# Mutating a minibinder against a Cercospora AA1-like protein

The site on this AA1-like domain-containing protein from Cercospora posed a mixed chemical problem. Aromatic and aliphatic side chains lay among acidic and basic ones, so a binder had to cover greasy surface without stranding charges away from water. All structures and outcomes here were computed, and none was measured in an assay.

Target sequence: MHFSTLLAAGAASLVAAAPAPQGQPAPSTLLVGTFKVSQFNYTCEAGNANNCQWSFNLGIWGEGENHPAAPGPYFCEGSSANSFFKACNRINDTQTLLAYIPPSNMLQFQYDVDVESDMTTYAYFAQALVRPNDAAQPQNFQVPETAVKQYAMSDSC

Starting binder, 78 residues: QKFTKEDFEIVKRVAREFLNANGFSDVKVRKNEIGQLKVSAKDEDGEFWVFFVEYKDRELKDIIRDIINEIIELVKRR

Co-folded model of the target and the binder:
Amino acid sequence: MHFSTLLAAGAASLVAAAPAPQGQPAPSTLLVGTFKVSQFNYTCEAGNANNCQWSFNLGIWGEGENHPAAPGPYFCEGSSANSFFKACNRINDTQTLLAYIPPSNMLQFQYDVDVESDMTTYAYFAQALVRPNDAAQPQNFQVPETAVKQYAMSDSC
Amino acid sequence: QKFTKEDFEIVKRVAREFLNANGFSDVKVRKNEIGQLKVSAKDEDGEFWVFFVEYKDRELKDIIRDIINEIIELVKRR
Repeated sequence: MHFSTLLAAGAASLVAAAPAPQGQPAPSTLLVGTFKVSQFNYTCEAGNANNCQWSFNLGIWGEGENHPAAPGPYFCEGSSANSFFKACNRINDTQTLLAYIPPSNMLQFQYDVDVESDMTTYAYFAQALVRPNDAAQPQNFQVPETAVKQYAMSDSC
Repeated sequence: QKFTKEDFEIVKRVAREFLNANGFSDVKVRKNEIGQLKVSAKDEDGEFWVFFVEYKDRELKDIIRDIINEIIELVKRR
């Protein structure tokens, strides 16, 4: 029964503080970032959630240890064919912004920071519920980070 | 569906060979504990490019298909 291991960050939707987060670190002291969205566009063919397209400009604000700001804007786009994080327009060799909108309409953000002095990648996450085909959906909004994960920078080819 | 060490070697070889054949160099493939493959390379002008592919709980054929599709998109955009 392994529902939504990936939901953990979002399910603890208590801004990392609702009832559930016991074995997980309290991320608020490390989560200095806010994703800033502008020109948000999300449309689906009527009655067909498998034919959607989305685009927006993205920046990540907030400066902290292992968390440089990247105010952008960086263009992000995708479609229903993108069931996983898609990289936005490039920043540089060590900082990457990613996003996607799954069928649940819970827009997912990831900000990856490679810190070579630590041989560690820091990944920062956020989520926001969005609505396709809806004139009331804000085109500009902000989403605070909700989770951070650390990974060793493993060797590759 | 387990992503074995052998699967990862196959993925690295596919990514390297496809990207090299299209003029990219310095190909790196990394994986992390939350199920992401990060693939990066430099184009002929030295510009850095990156994409991510999900690997956990997926068949190798689907992982490779996604890698190839990402490379095709990258080749078109550069």

## Round 1: Phe52→Tyr, Glu54→Gln

On the binder's third strand, Phe52 lay against target Leu98 and Asp112, and Glu54 against target Phe84. After both mutations, the binder showed a predicted gain in affinity and became the running best.

Tyr52 kept its packing, reached target Thr96 and hydrogen-bonded to Asp112, while Gln54 stayed on Phe84. Binder Glu70 also gained a salt bridge to target Lys86. A hydroxyl-bearing ring plausibly suited this partly acidic patch, though neither mutation was tested alone.

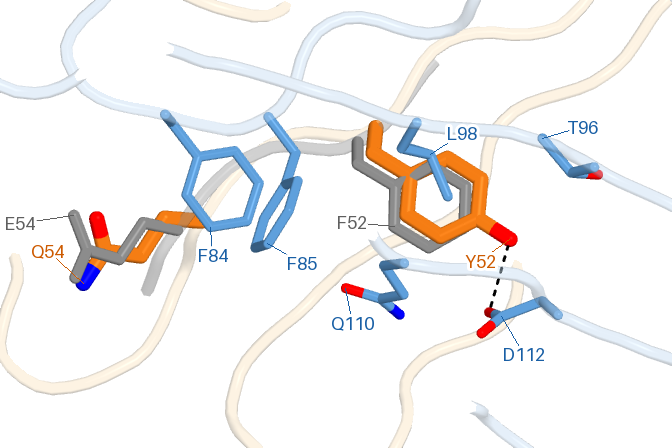
Phe52→Tyr and Glu54→Gln near Phe84, Leu98 and Asp112, with old side chains gray, new ones orange and target residues blue. The close-ups each come from a single predicted structure, whose polar contacts are dashed; some don't hold up in repeat predictions, and the text doesn't count them.

## Round 2: Arg30→Val, Gln36→Trp

Arg30, on the first strand, paired with target Asp114 and touched Met153. Gln36, on the second, met target Phe84 and hydrogen-bonded to Gln110. The computed binding verdict was strongly unfavorable.

No reliable complex emerged. Lost polar partnerships or tryptophan's bulk could have been responsible.

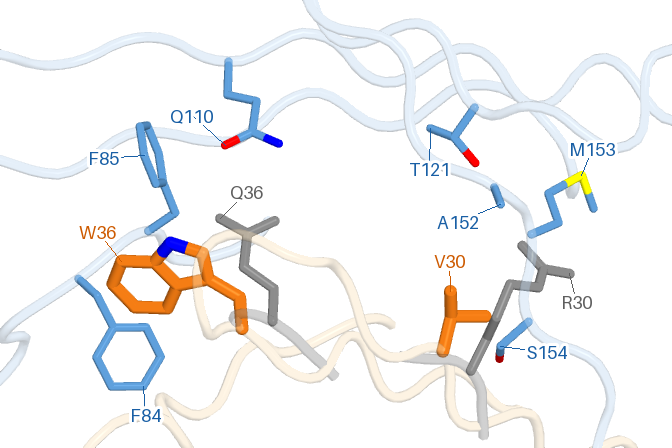
Arg30→Val and Gln36→Trp near target Phe84, Gln110 and Met153.

## Round 3: Lys38→Ser, Val50→Thr

Second-strand Lys38 formed a salt bridge with target Asp114, while third-strand Val50 grazed target Ala87 and Thr96. The mutations were predicted to disfavor complex formation.

Thr50 sat much as valine had, but Ser38 found no lasting partner, suggesting that the missing charge mattered. Binder Ile34 also lost target Tyr151, and Glu70 its salt bridge.

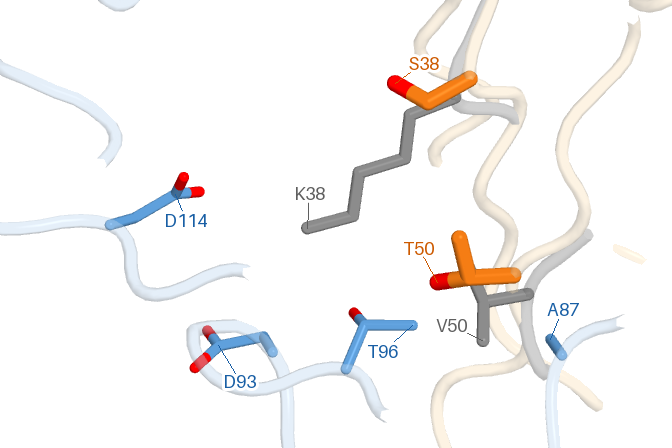
Lys38→Ser and Val50→Thr near target Ala87, Thr96 and Asp114.

## Round 4: Glu33→Met, Lys38→Asn

Glu33, in a binder loop, rested on target Tyr151, and Lys38 paired with Asp114. After these mutations, modelled affinity fell below the running best.

Met33 only brushed target Gln22 and Gly23, Asn38 held no steady contact, and binder Ile34 left Tyr151. Again, a short neutral residue apparently could not replace lysine.

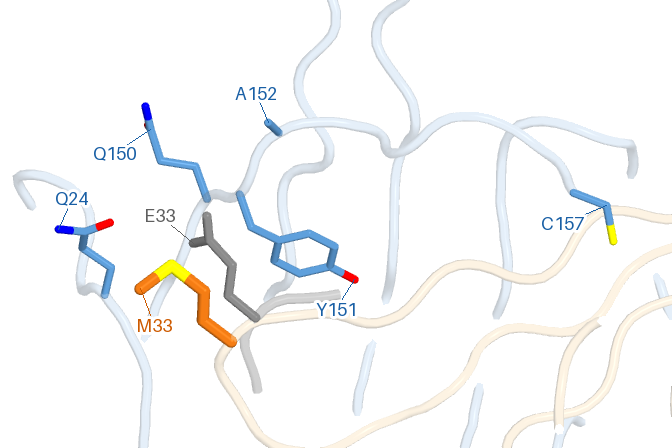
Glu33→Met near target Gln150 and Tyr151.

## Round 5: Ile34→Met, Gln54→Lys

Loop residue Ile34 nestled against target Phe125 and Tyr151, and Gln54 against Phe84. For this pair, the predicted verdict was neutral, and the running best stood.

Both replacements kept those partners. Methionine probably offered similar hydrophobic surface, and lysine's methylene groups can lie along an aromatic ring.

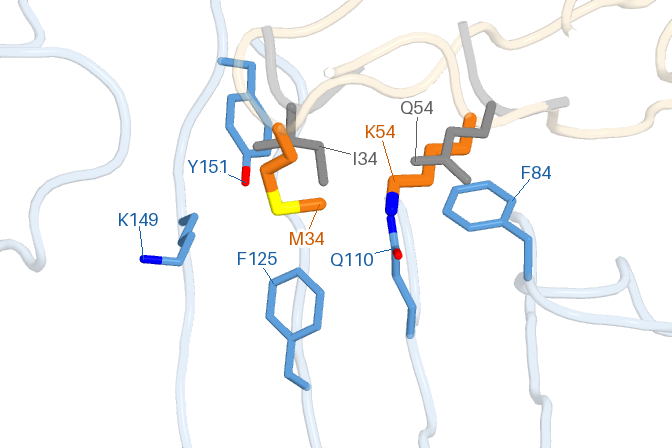
Ile34→Met and Gln54→Lys near target Phe84, Phe125 and Tyr151.

## Round 6: Val29→Lys, Lys31→Thr, Lys38→Glu

First-strand Val29 and Lys31 skimmed target Asp155, while Lys38 bridged to Asp114. In the model, these mutations strongly disfavored complex formation.

The binder could not be placed with confidence. Repulsion between Glu38 and target Asp114 was a reasonable suspect, although the other mutations may have contributed.

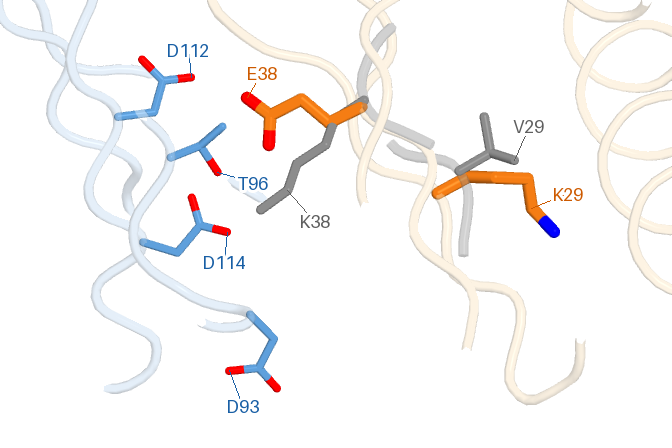
Lys38→Glu and Val29→Lys laid onto the earlier design's pose, with target Asp112 and Asp114.

## Round 7: Glu33→Gly, Ile34→Leu

Both original loop residues touched target Tyr151, and Ile34 also met Phe125. The mutated binder showed predicted parity with the running best and was not kept.

Gly33 scarcely reached Tyr151, whereas Leu34 held both rings and added target Lys149. A loss and a gain may have cancelled.

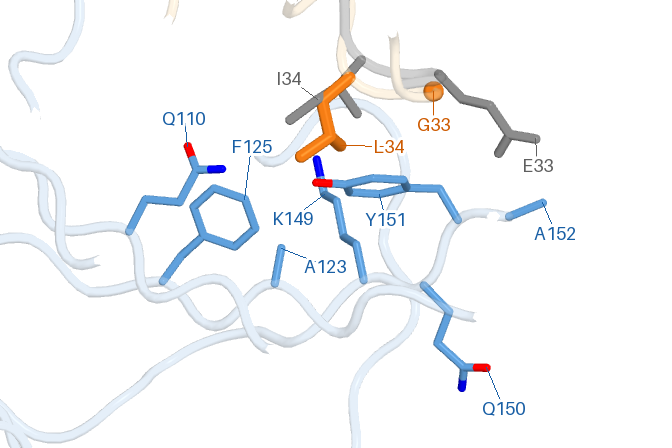
Glu33→Gly and Ile34→Leu near target Phe125, Lys149 and Tyr151.

## Round 8: Arg30→Tyr, Asn32→Lys, Glu73→Arg

Arg30 engaged target Asp114 and Met153, Asn32 lay on Tyr151, and the binder's second-helix Glu73 had no stable partner. The computed verdict was unfavorable.

Tyr30 met target Met153 and Ser156, while Lys32 took over the Asp114 bridge and hydrogen-bonded to Thr121. Arg73 approached target Lys86, where repulsion may have offset the new contacts.

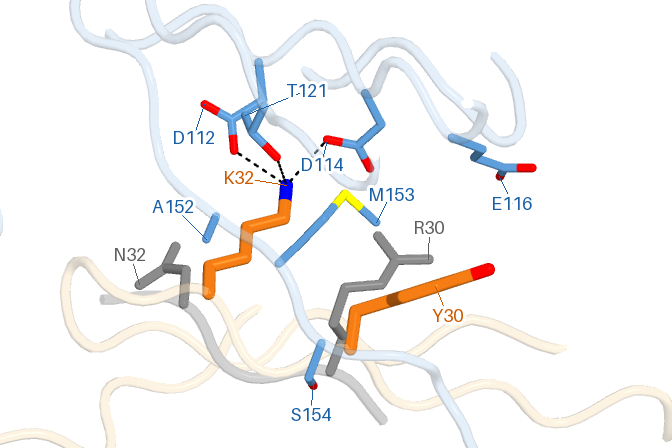
Arg30→Tyr and Asn32→Lys near target Asp114, Thr121 and Met153.

## Round 9: Lys31→Asp, Glu33→Pro, Ile34→Val

Lys31 grazed target Asp155, Glu33 touched Tyr151, and Ile34 spanned Phe125 and Tyr151. The trio was predicted to disfavor complex formation strongly.

Asp31 had no steady contact, Pro33 stayed on Tyr151, and Val34 retained only Phe125. Valine was perhaps too short for both rings, and proline may have constrained the loop.

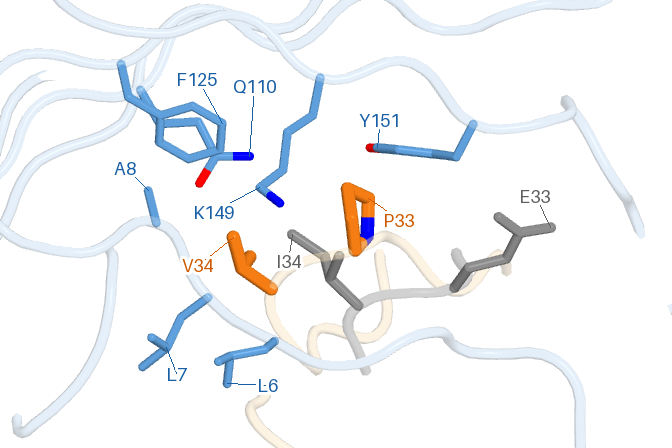
Ile34→Val and Glu33→Pro near target Phe125 and Tyr151.

## Round 10: Ile34→Tyr, Tyr52→Arg, Glu70→Asp

Ile34 lay on target Phe125 and Tyr151, Tyr52 covered Thr96, Leu98 and Asp112, and second-helix Glu70 paired with Lys86. After the mutations, predicted affinity dropped sharply.

With three contact regions altered and no dependable pose, the cause remained unresolved.

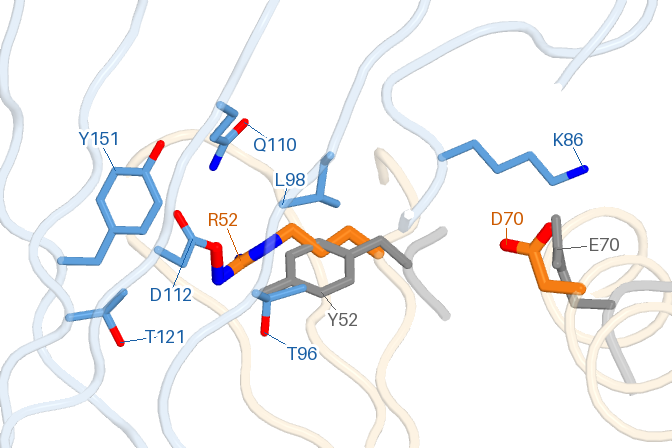
Tyr52→Arg and Glu70→Asp near target Lys86, Leu98 and Asp112.

## Round 11: Glu33→Val, Glu70→Gln

Glu33 leaned on target Tyr151, and Glu70 bridged to target Lys86. For removing both acids, the modelled verdict was strongly unfavorable.

Val33 hardly touched Tyr151, and Gln70 had no lasting partner. The broken salt bridge probably contributed, perhaps compounded by looser loop packing.

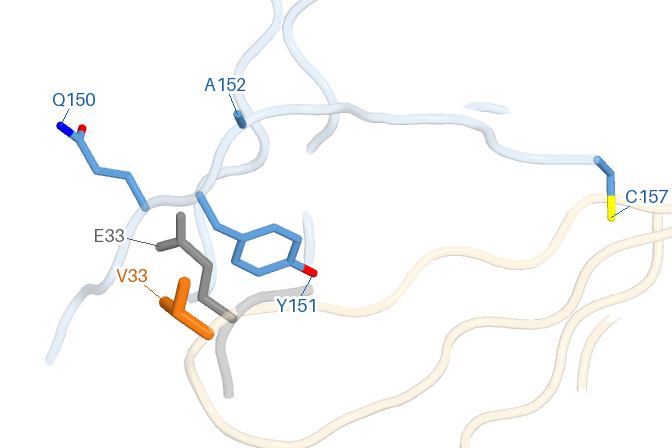
Glu33→Val near target Gln150 and Tyr151.

## Round 12: Lys38→Asn, Glu47→Asp, Gln54→Met

Lys38 paired with target Asp114, third-strand Glu47 with target Arg90, and Gln54 touched Phe84. The changes were computed to disfavor complex formation.

Asp47 and Met54 preserved their contacts but Asn38 did not, again implicating the lost bridge to Asp114.

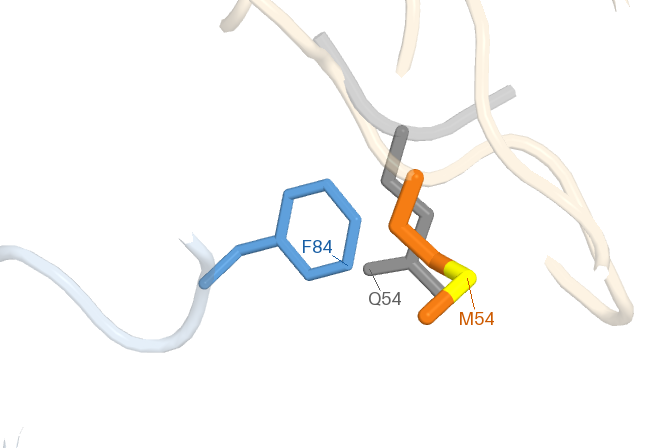
Gln54→Met beside target Phe84.

## Round 13: Asn32→Tyr, Ile34→Arg, Phe48→Tyr

Asn32 and Ile34 shared target Tyr151, with Ile34 also on Phe125. Third-strand Phe48 lay against target Arg90, Asn92 and Asp93, with a backbone hydrogen bond to Arg90. The mutated binder showed a large predicted loss in affinity.

Its placement was uncertain. Arginine's charge may have suited the hydrophobic contact at position 34 poorly.

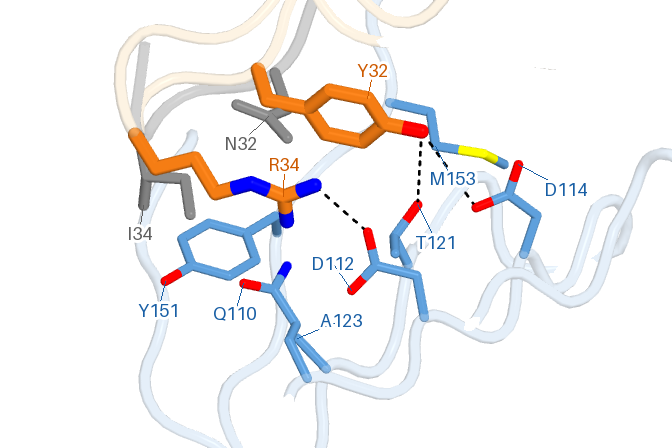
Ile34→Arg and Asn32→Tyr near target Ala123 and Tyr151.

## Round 14: Ile34→Val, Val53→Ile, Gln54→Tyr

Ile34 spanned target Phe125 and Tyr151, while Val53 brushed target Phe84 and Gln54 rested on it. The predicted verdict was strongly unfavorable.

Ile53 and Tyr54 kept those contacts, but Val34 held only Tyr151. Valine again reached just one ring, supporting the inference that it was too short.

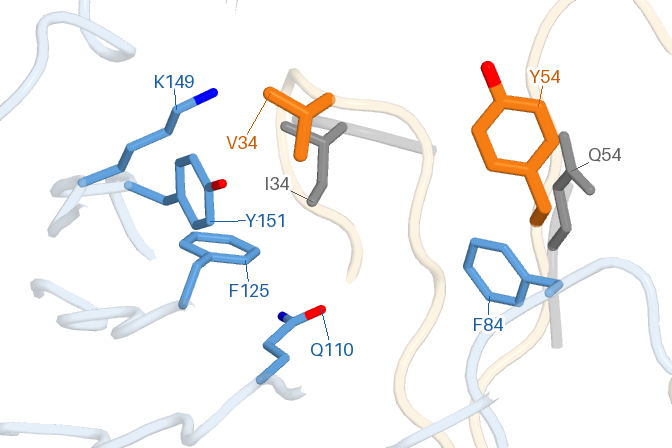
Ile34→Val and Gln54→Tyr near target Phe84, Phe125 and Tyr151.

## Round 15: Phe8→Leu, Phe48→Leu, Glu70→Tyr

First-helix Phe8 skimmed target Asp155, Phe48 lined the target's Arg90 loop, and Glu70 paired with Lys86. In the model, the mutations heavily disfavored complex formation.

No trustworthy pose resulted. Losing Glu70's charge or either phenylalanine's packing could have mattered.

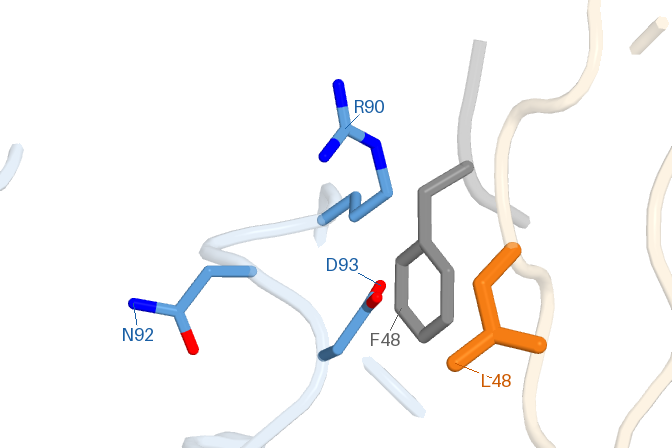
Phe48→Leu near target Arg90, Asn92 and Asp93.

## Round 16: Val50→Ser, Tyr52→Phe, Val53→Tyr

Val50 grazed target Ala87 and Thr96, Val53 grazed Phe84, and Tyr52 hydrogen-bonded to Asp112. After these mutations, expected affinity fell far below the running best.

The bound arrangement was uncertain. Phenylalanine lacked the hydrogen-bonding hydroxyl but had been accommodated in the starting design, so replacing two strand-favoring valines may also have hurt.

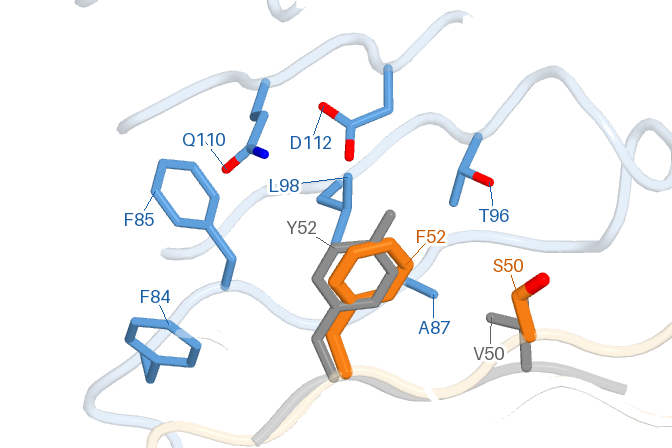
Tyr52→Phe and Val50→Ser near target Thr96, Leu98 and Asp112.

## Round 17: Ile34→Leu, Gln54→Lys, Arg77→Lys

Ile34 touched target Phe125 and Tyr151, Gln54 touched Phe84, and the binder's second-helix Arg77 had no steady partner. The computed verdict was favorable, making this the running best.

Leu34 added target Lys149, Lys54 stayed on Phe84, and Lys77 remained unengaged. Leucine's broader packing may have helped, but Leu34 and Lys54 had each appeared in neutral rounds, so the contacts did not fully explain the gain.

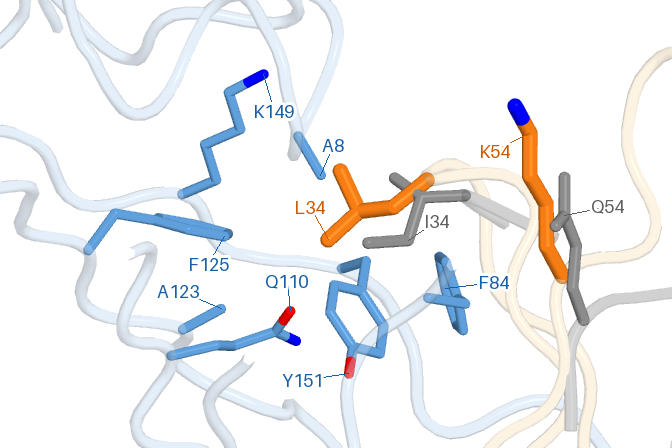
Ile34→Leu and Gln54→Lys near target Phe84, Phe125, Lys149 and Tyr151.

## What the target wanted

The overall best came from round 17 and carried Ile34→Leu, Phe52→Tyr, Glu54→Lys and Arg77→Lys. Its predicted binding was far better than the starting design's, with a confidently modelled interface.

Final binder: QKFTKEDFEIVKRVAREFLNANGFSDVKVRKNELGQLKVSAKDEDGEFWVFYVKYKDRELKDIIRDIINEIIELVKKR

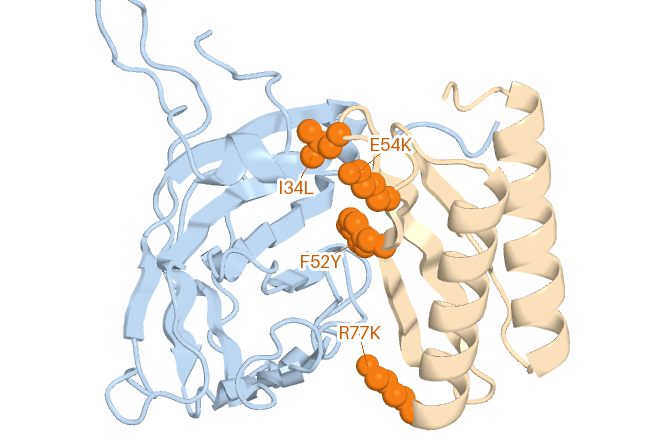
The final complex, with the target pale blue, the binder pale orange and side chains that differ from the start as orange spheres.

Because mutations came in groups, each positional preference remained an inference. For packing, the predictions favored a hydrophobic residue such as leucine at binder position 34, long enough to span target Phe125 and Tyr151, and tyrosine at 52 to cover Leu98 and hydrogen-bond to Asp112. The best designs also retained binder Gln36 against target Phe84 and Gln110, and Phe48 along the Arg90 loop. Position 54 accepted glutamine or lysine.

Around that packing, the predictions favored complementary charges: binder Arg30 and Lys38 for target Asp114, an acid at 47 for Arg90, and Glu70 for Lys86. They disfavored designs with valine, tyrosine or arginine at 34, a short neutral or acidic residue at 38, a replacement for Glu70, or added positive charge beside target Lys86.